Designing a minibinder against the oxidoreductase Tas

Our target is Tas, an aldo/keto reductase from Pseudomonadota: MHWPDRKTNFFGVLGYTHDPDDQAVEIEETLSVLGDLVKAGKIRHFGLSNETPWGTQRFLHLAETLDLPRAVSIQNPYNLLNRTFEVGLAEIAIREQIGLLAYSPLAFGVLAGKYLDGARPADGRLTLFERFQRYNNPQAVTATAKYVALAREHGLDPSQMALAYVTSRPFVTSNIIGATKLDQLKINLESIAVTLSDEVIAGIEAIHTTQPNPAP

Our starting binder has 71 residues: HHSLEIYPEGNYVILVDLDGKYPDVEIKIPNADDDSKIIMVAYLDDEEEGLSMVVVAVRKGDEIKLYIFEN

The two are predicted to dock like this:
Amino acid sequence: MHWPDRKTNFFGVLGYTHDPDDQAVEIEETLSVLGDLVKAGKIRHFGLSNETPWGTQRFLHLAETLDLPRAVSIQNPYNLLNRTFEVGLAEIAIREQIGLLAYSPLAFGVLAGKYLDGARPADGRLTLFERFQRYNNPQAVTATAKYVALAREHGLDPSQMALAYVTSRPFVTSNIIGATKLDQLKINLESIAVTLSDEVIAGIEAIHTTQPNPAP
Amino acid sequence: HHSLEIYPEGNYVILVDLDGKYPDVEIKIPNADDDSKIIMVAYLDDEEEGLSMVVVAVRKGDEIKLYIFEN
Repeated sequence: MHWPDRKTNFFGVLGYTHDPDDQAVEIEETLSVLGDLVKAGKIRHFGLSNETPWGTQRFLHLAETLDLPRAVSIQNPYNLLNRTFEVGLAEIAIREQIGLLAYSPLAFGVLAGKYLDGARPADGRLTLFERFQRYNNPQAVTATAKYVALAREHGLDPSQMALAYVTSRPFVTSNIIGATKLDQLKINLESIAVTLSDEVIAGIEAIHTTQPNPAP
Repeated sequence: HHSLEIYPEGNYVILVDLDGKYPDVEIKIPNADDDSKIIMVAYLDDEEEGLSMVVVAVRKGDEIKLYIFEN
């Protein structure tokens, strides 16, 4: 599933605003259709995508009570600038064993530091420009600079620190990360071997405390 | 130039073209079992060099194996 059909908060918005005119398809109806597809052998499993804590538990509850297929994973954004998954979803992921497939772990390259100092790389400018607006607020810029500085103080590549942090989280199953150049792909893959010291992790948490979720 | 969702699922990785232009691609990870964990799916889409690949990192115990899939 790609996004919930019901109206809920999107990228760049932390708060929930209810729309009383929401005419979304009921989760029970969606799950029933998925159950039919599993029973017909057209799919083996399904995962959730961009779901909320309430929606995730609703799927899990209905699967149990109606004897329908259980979601096996959840694919949501998760990175140093957007840790909103930790609020409500991380506990569900651990307790219900529905692990996070983290996407955008580098916030589309922002956490690599390539946009600091007003730099604007030429690659993918149209797509990156739209996504960059989400990360161009003062709080996100300040937090990014602090994460990059922290990584460099400890001799770490900023991209690898960001990726290793996500990989280290107990509710994360996999990092899903893209690159447009082979050198970047290699850096991303090498992050698997990076282990963050307690001092680096404490530094990450200190930055998060002052700038929590500046780019949700 | 196309939207791609990547779904690691047991010993498979499923590539879904969200634009609907191409059919789903299912990639089977060799020698995967219940003890194997897909810990990263890294993809490259370098339009300038015309190079596309998906690399799946699988951890089993102390060992990490990289499976490279090129188009």

Nothing here is measured: every structure and every effect is a model's prediction.

The site centers on the target's strand from S174 to A179. The binder's fourth strand, around I38 to D45, pairs with it through backbone hydrogen bonds. On one flank, binder side chains meet the target's helical L185, L189 and I192. On the other, the binder's first strand lies against target Q75, L101 and I176, with target R44 and H45 nearby.

1. We begin with A32F, and predicted affinity rises. Neither side chain keeps steady contact with the target from this binder loop, although binder Y7 gains contact with target Q75. Any benefit is presumably indirect. We carry F32 forward.

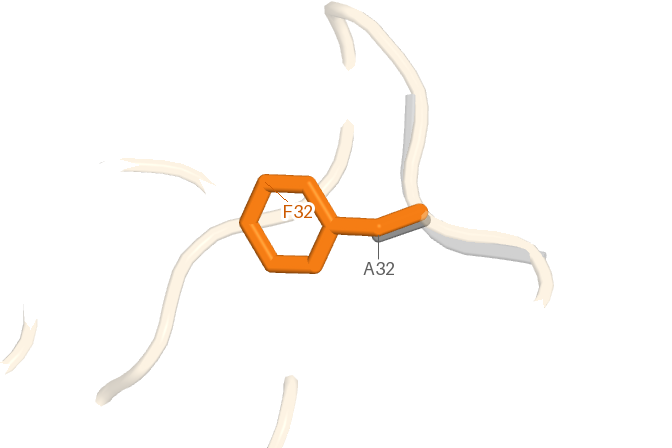
A32F, with no target residue near enough to draw; throughout the close-ups, old side chains are gray, new ones orange and target residues blue. Only one of the repeated predictions is pictured each time, with dashes for its possible hydrogen bonds; some don't hold up in repeat predictions, and the text doesn't count them.

2. Next comes P8L, which leaves predicted affinity about the same. In the binder's first strand, proline touches target L101 and I176, while leucine reaches only L101, and binder Y7 loses target Q75. Either nonpolar residue seems acceptable. We keep proline.

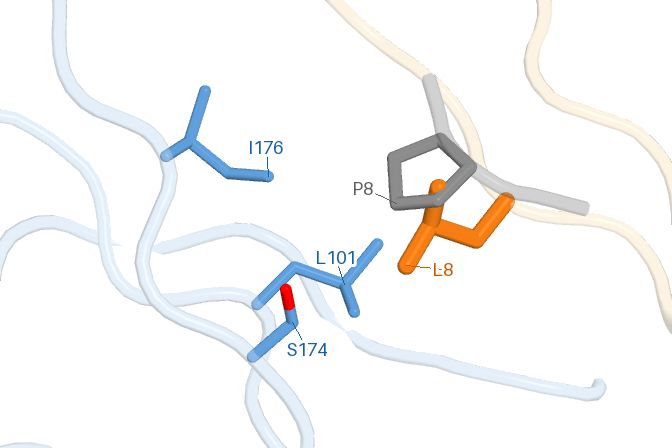
P8L beside target L101, S174 and I176.

3. With I39W, predicted affinity falls. The backbone still pairs with target N175, but the side chain trades target I192 for T167, and binder V41 loses target I176. The bulky ring probably fits less well than compact isoleucine, so I39 stays.

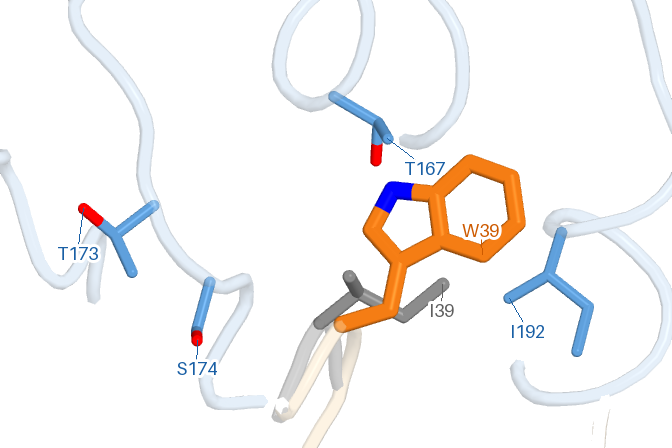
I39W with target T167, T173, S174 and I192.

4. M40Q is computed to be unfavorable. Methionine extends from the pairing strand to target N175, I177, L189 and I192. Glutamine keeps I177 and I192 and hydrogen-bonds to the target's N188 backbone, but loses N175 and L189; binder I38 also loses its bond to target S174. A polar amide appears ill suited to this greasy patch.

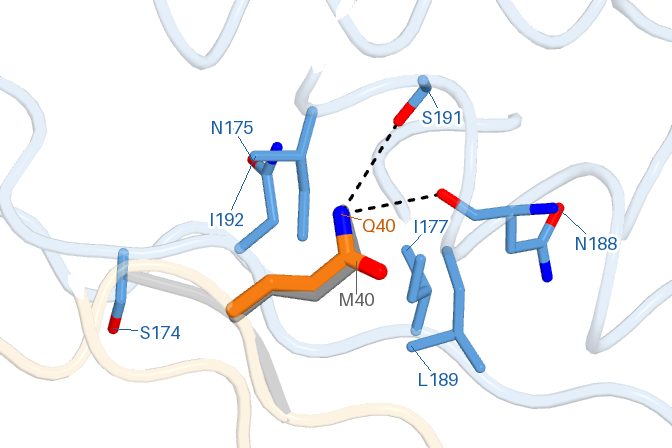
M40Q among target N175, I177, N188, L189 and I192.

5. Now take V41T, L44S and E47M together: predicted affinity is far lower. T41 keeps its backbone bonds but loses target I176. L44 rests against target T180, K181 and L182, whereas serine only grazes A179 and L185. M47 removes a negative charge near target D123 but finds no lasting contact. The binder shifts, and lost nonpolar contact may be responsible, though we cannot single out a substitution.

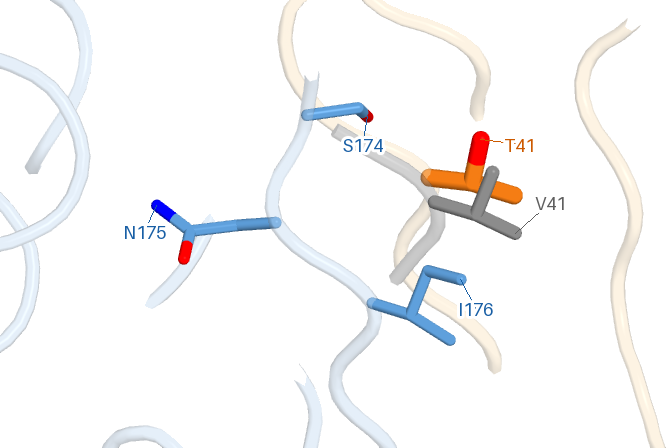
V41T against target S174, N175 and I176.

6. For I38D, Y43T and L44K, predicted affinity falls sharply. The model cannot place this variant reliably, so we have no new contacts to read. The original residues bond to target S174, lie along I177 and G178, and touch T180 through L182, respectively. Making all three smaller or charged plausibly disrupts the pairing strand.

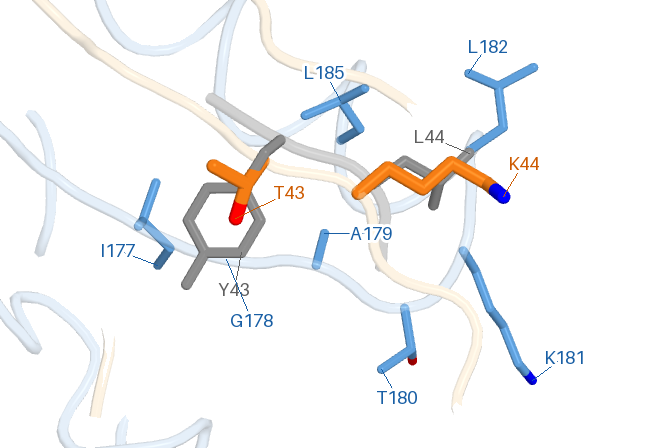
L44K and Y43T along target I177 through L182, with L185.

7. H1N, at the binder's N terminus, gives lower predicted affinity. Histidine lies against target D123; asparagine merely brushes target T180. Losing the contact with that acidic residue may be the cost.

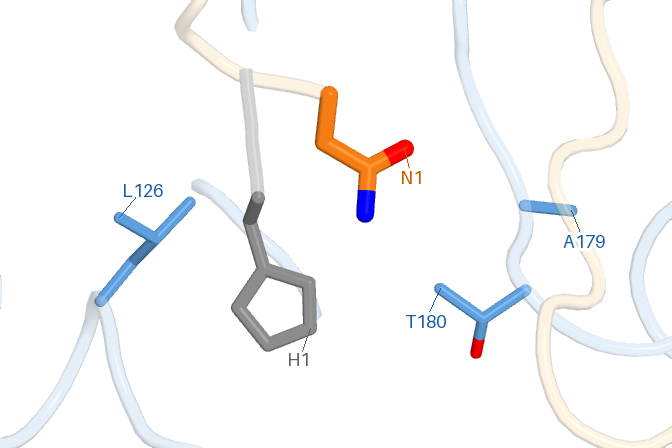
H1N near target L126, A179 and T180, with the old binder superimposed on the new pose.

8. The combination Y7I, E26N and V41M is computed to be unfavorable. I7 gives up tyrosine's contact with target Q75, and neutral N26 loses the salt bridge to target R44. M41 retains both the backbone pairing and target I176. Binder E9 gains a bond to the target's H45 backbone, but binder P8 loses I176 and I38 loses S174. The blame cannot be apportioned.

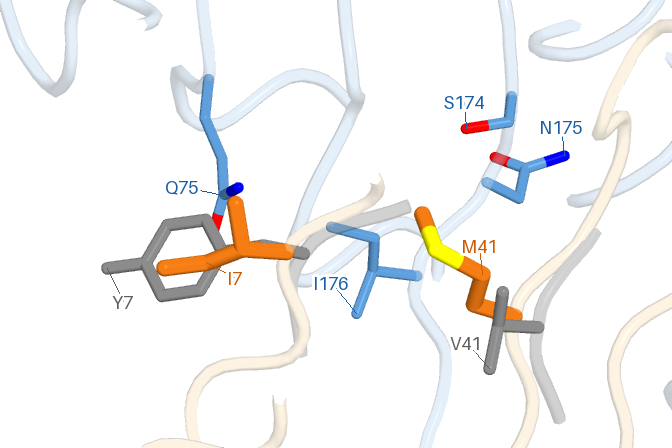
V41M and Y7I with target Q75, S174, N175 and I176.

9. With K37R, D45Q and I64N, predicted affinity is higher. R37 reaches target T173, where lysine had no steady partner. Q45 preserves the backbone bond to target A179, and N64 still touches target I192. Elsewhere, binder M40 gains target L163, while binder A57 and R59 engage target I192, the latter through its backbone. This broader contact may explain the rise, and all three substitutions join the best design so far.

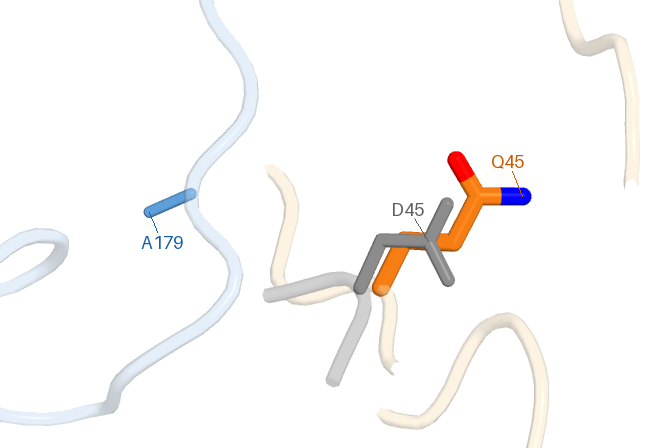
D45Q next to target A179.

10. Predicted affinity falls with I6T. Isoleucine, in the first strand, covers target I176 and hydrogen-bonds to Q75 through its backbone. Threonine only skims I176 and its surroundings, and binder Y7 and E9 lose target Q75 and H45. Despite added contacts at binder L44 and D46, the smaller, polar residue seems to loosen this flank.

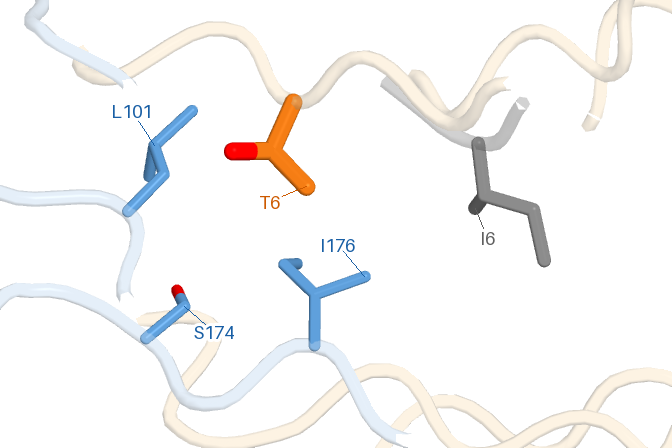
I6T near target L101, S174 and I176, with the old binder overlaid on the new pose.

11. E9K, I39R and Y43M together are computed to be strongly unfavorable. K9 bonds to the target's H45 backbone, and R39 to the backbones of T167, V172 and T173. Yet R39 abandons target I192, as tryptophan did, and M43 loses the ring's contact with target I177 and G178. The strand pairing survives, suggesting that extra hydrogen bonds do not replace lost packing here.

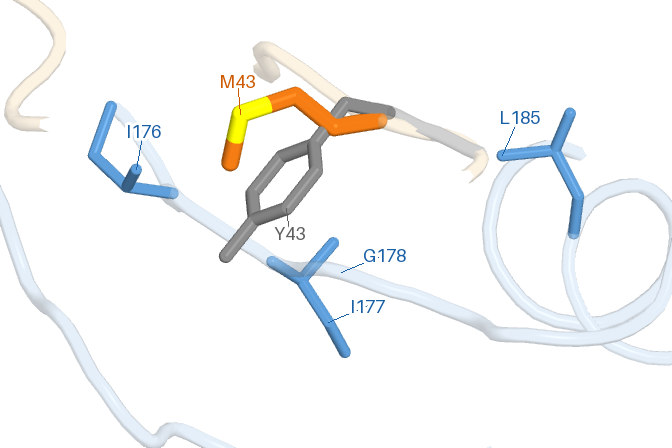
Y43M beside target I176, I177, G178 and L185.

12. When we combine Y12N, E26Y and A57F, predicted affinity falls steeply. Positions 12 and 26 both let go of target R44, losing an aromatic contact and a salt bridge. F57 adds target L189 to I192, but binder M40 loses target L163 and N188, and binder A42 loses L189. Crowding by the ring, the release of R44, or both could be at work.

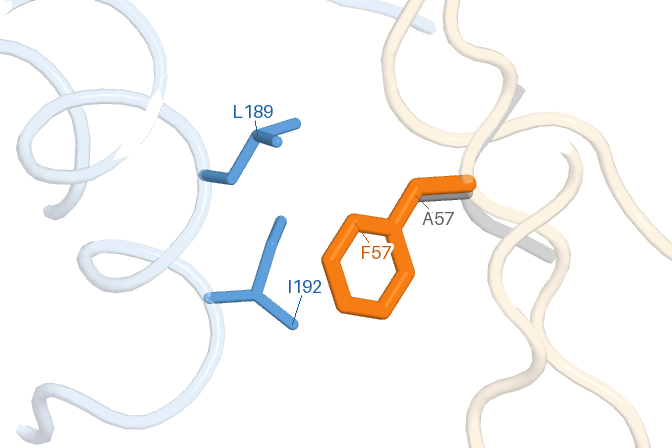
A57F facing target L189 and I192.

13. L15I, D24P and V41I give higher predicted affinity. Positions 15 and 24 have no steady target contact before or after. I41, like valine, pairs with target N175 and I177 and touches I176. Binder residues 6 to 8 actually lose contacts with target Q75 and I176, so the contacts do not explain the gain. We carry all three forward.

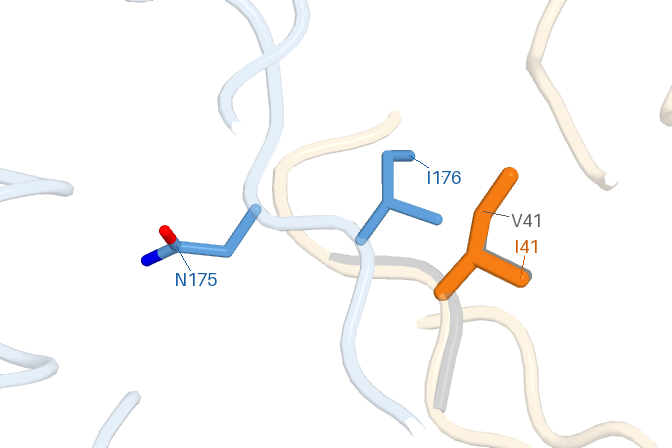
V41I against target N175 and I176.

14. With I6P, N11D and G61N, predicted affinity is much lower. Position 6 only grazes target Q75 and I176 before and after, and loop positions 11 and 61 have no steady partners. Binder R37 loses target T173, while L44 and D46 gain contacts around target A179 and T180. These changes say little about so large a fall.

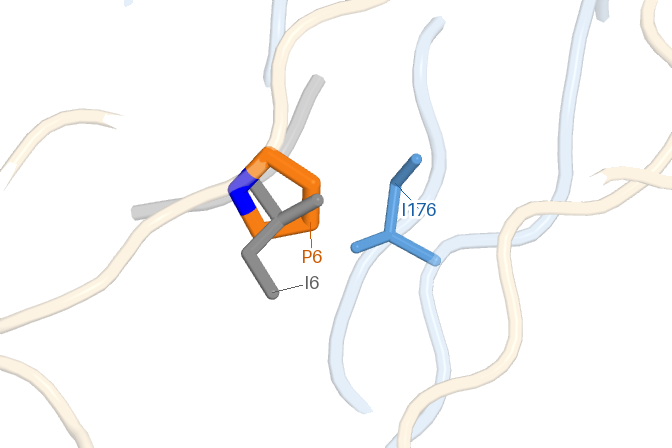
I6P near target I176.

15. I6P alone is also computed to be strongly unfavorable, so the loop substitutions are not needed for such a drop. Proline just brushes target I176, and binder R37 and I41 lose target T173 and I176. Lacking a backbone NH, proline may distort the first strand. As with threonine, this flank seems to need isoleucine's support.

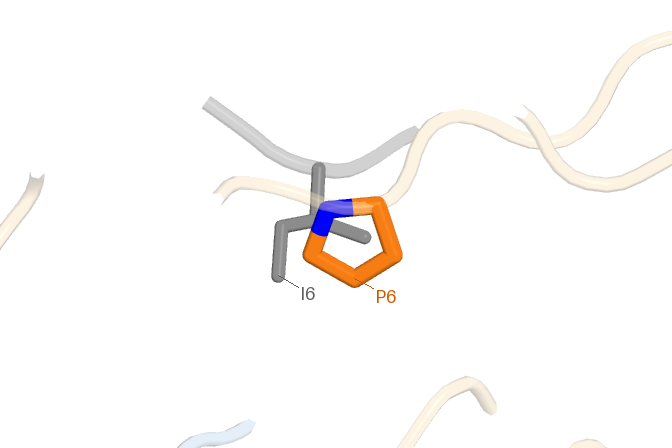
I6P, with no target residue close enough to show.

16. I38Y leaves predicted affinity essentially unchanged. The bond to target S174 comes from the binder's backbone, which probably explains why tyrosine serves equally well. Binder R37 exchanges target T173 for a bond to the T167 backbone. We keep I38.

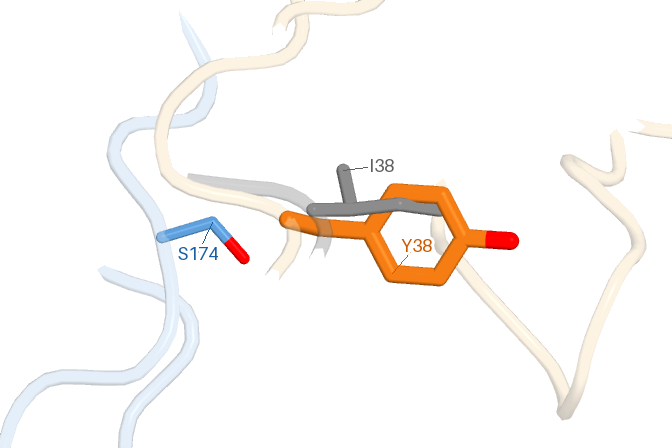
I38Y beside target S174.

The best design overall is variant 13, carrying L15I, D24P, A32F, K37R, V41I, D45Q and I64N. Its interface is confidently modelled, and its predicted affinity is far higher than at the start: HHSLEIYPEGNYVIIVDLDGKYPPVEIKIPNFDDDSRIIMIAYLQDEEEGLSMVVVAVRKGDENKLYIFEN

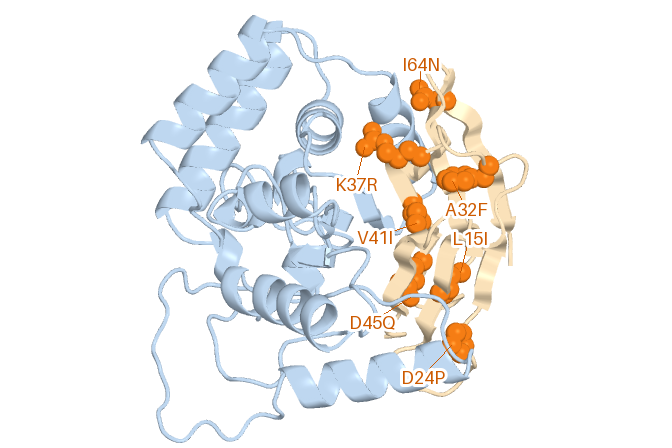
The final complex, with the target pale blue, the binder pale orange and side chains that differ from the start as orange spheres.

So what does this target want? The predictions favor a binder strand, residues 38 to 45, paired with target S174 to A179 and carrying mostly nonpolar side chains. They favor compact I39 against target I192, and flexible, hydrophobic M40 among target I177, L189 and I192. Binder I6 and H1 are also worth keeping, whereas position 8 tolerates leucine and position 38 tyrosine.

With less certainty, because the substitutions came in groups, they favor isoleucine at 41, an aromatic at 43, leucine at 44, a small residue at 57, arginine at 37, and partners for target R44 such as binder Y12. They disfavor proline or threonine at 6, bulk at 39, and trading nonpolar packing along the paired strand for polar side chains, even ones that add hydrogen bonds.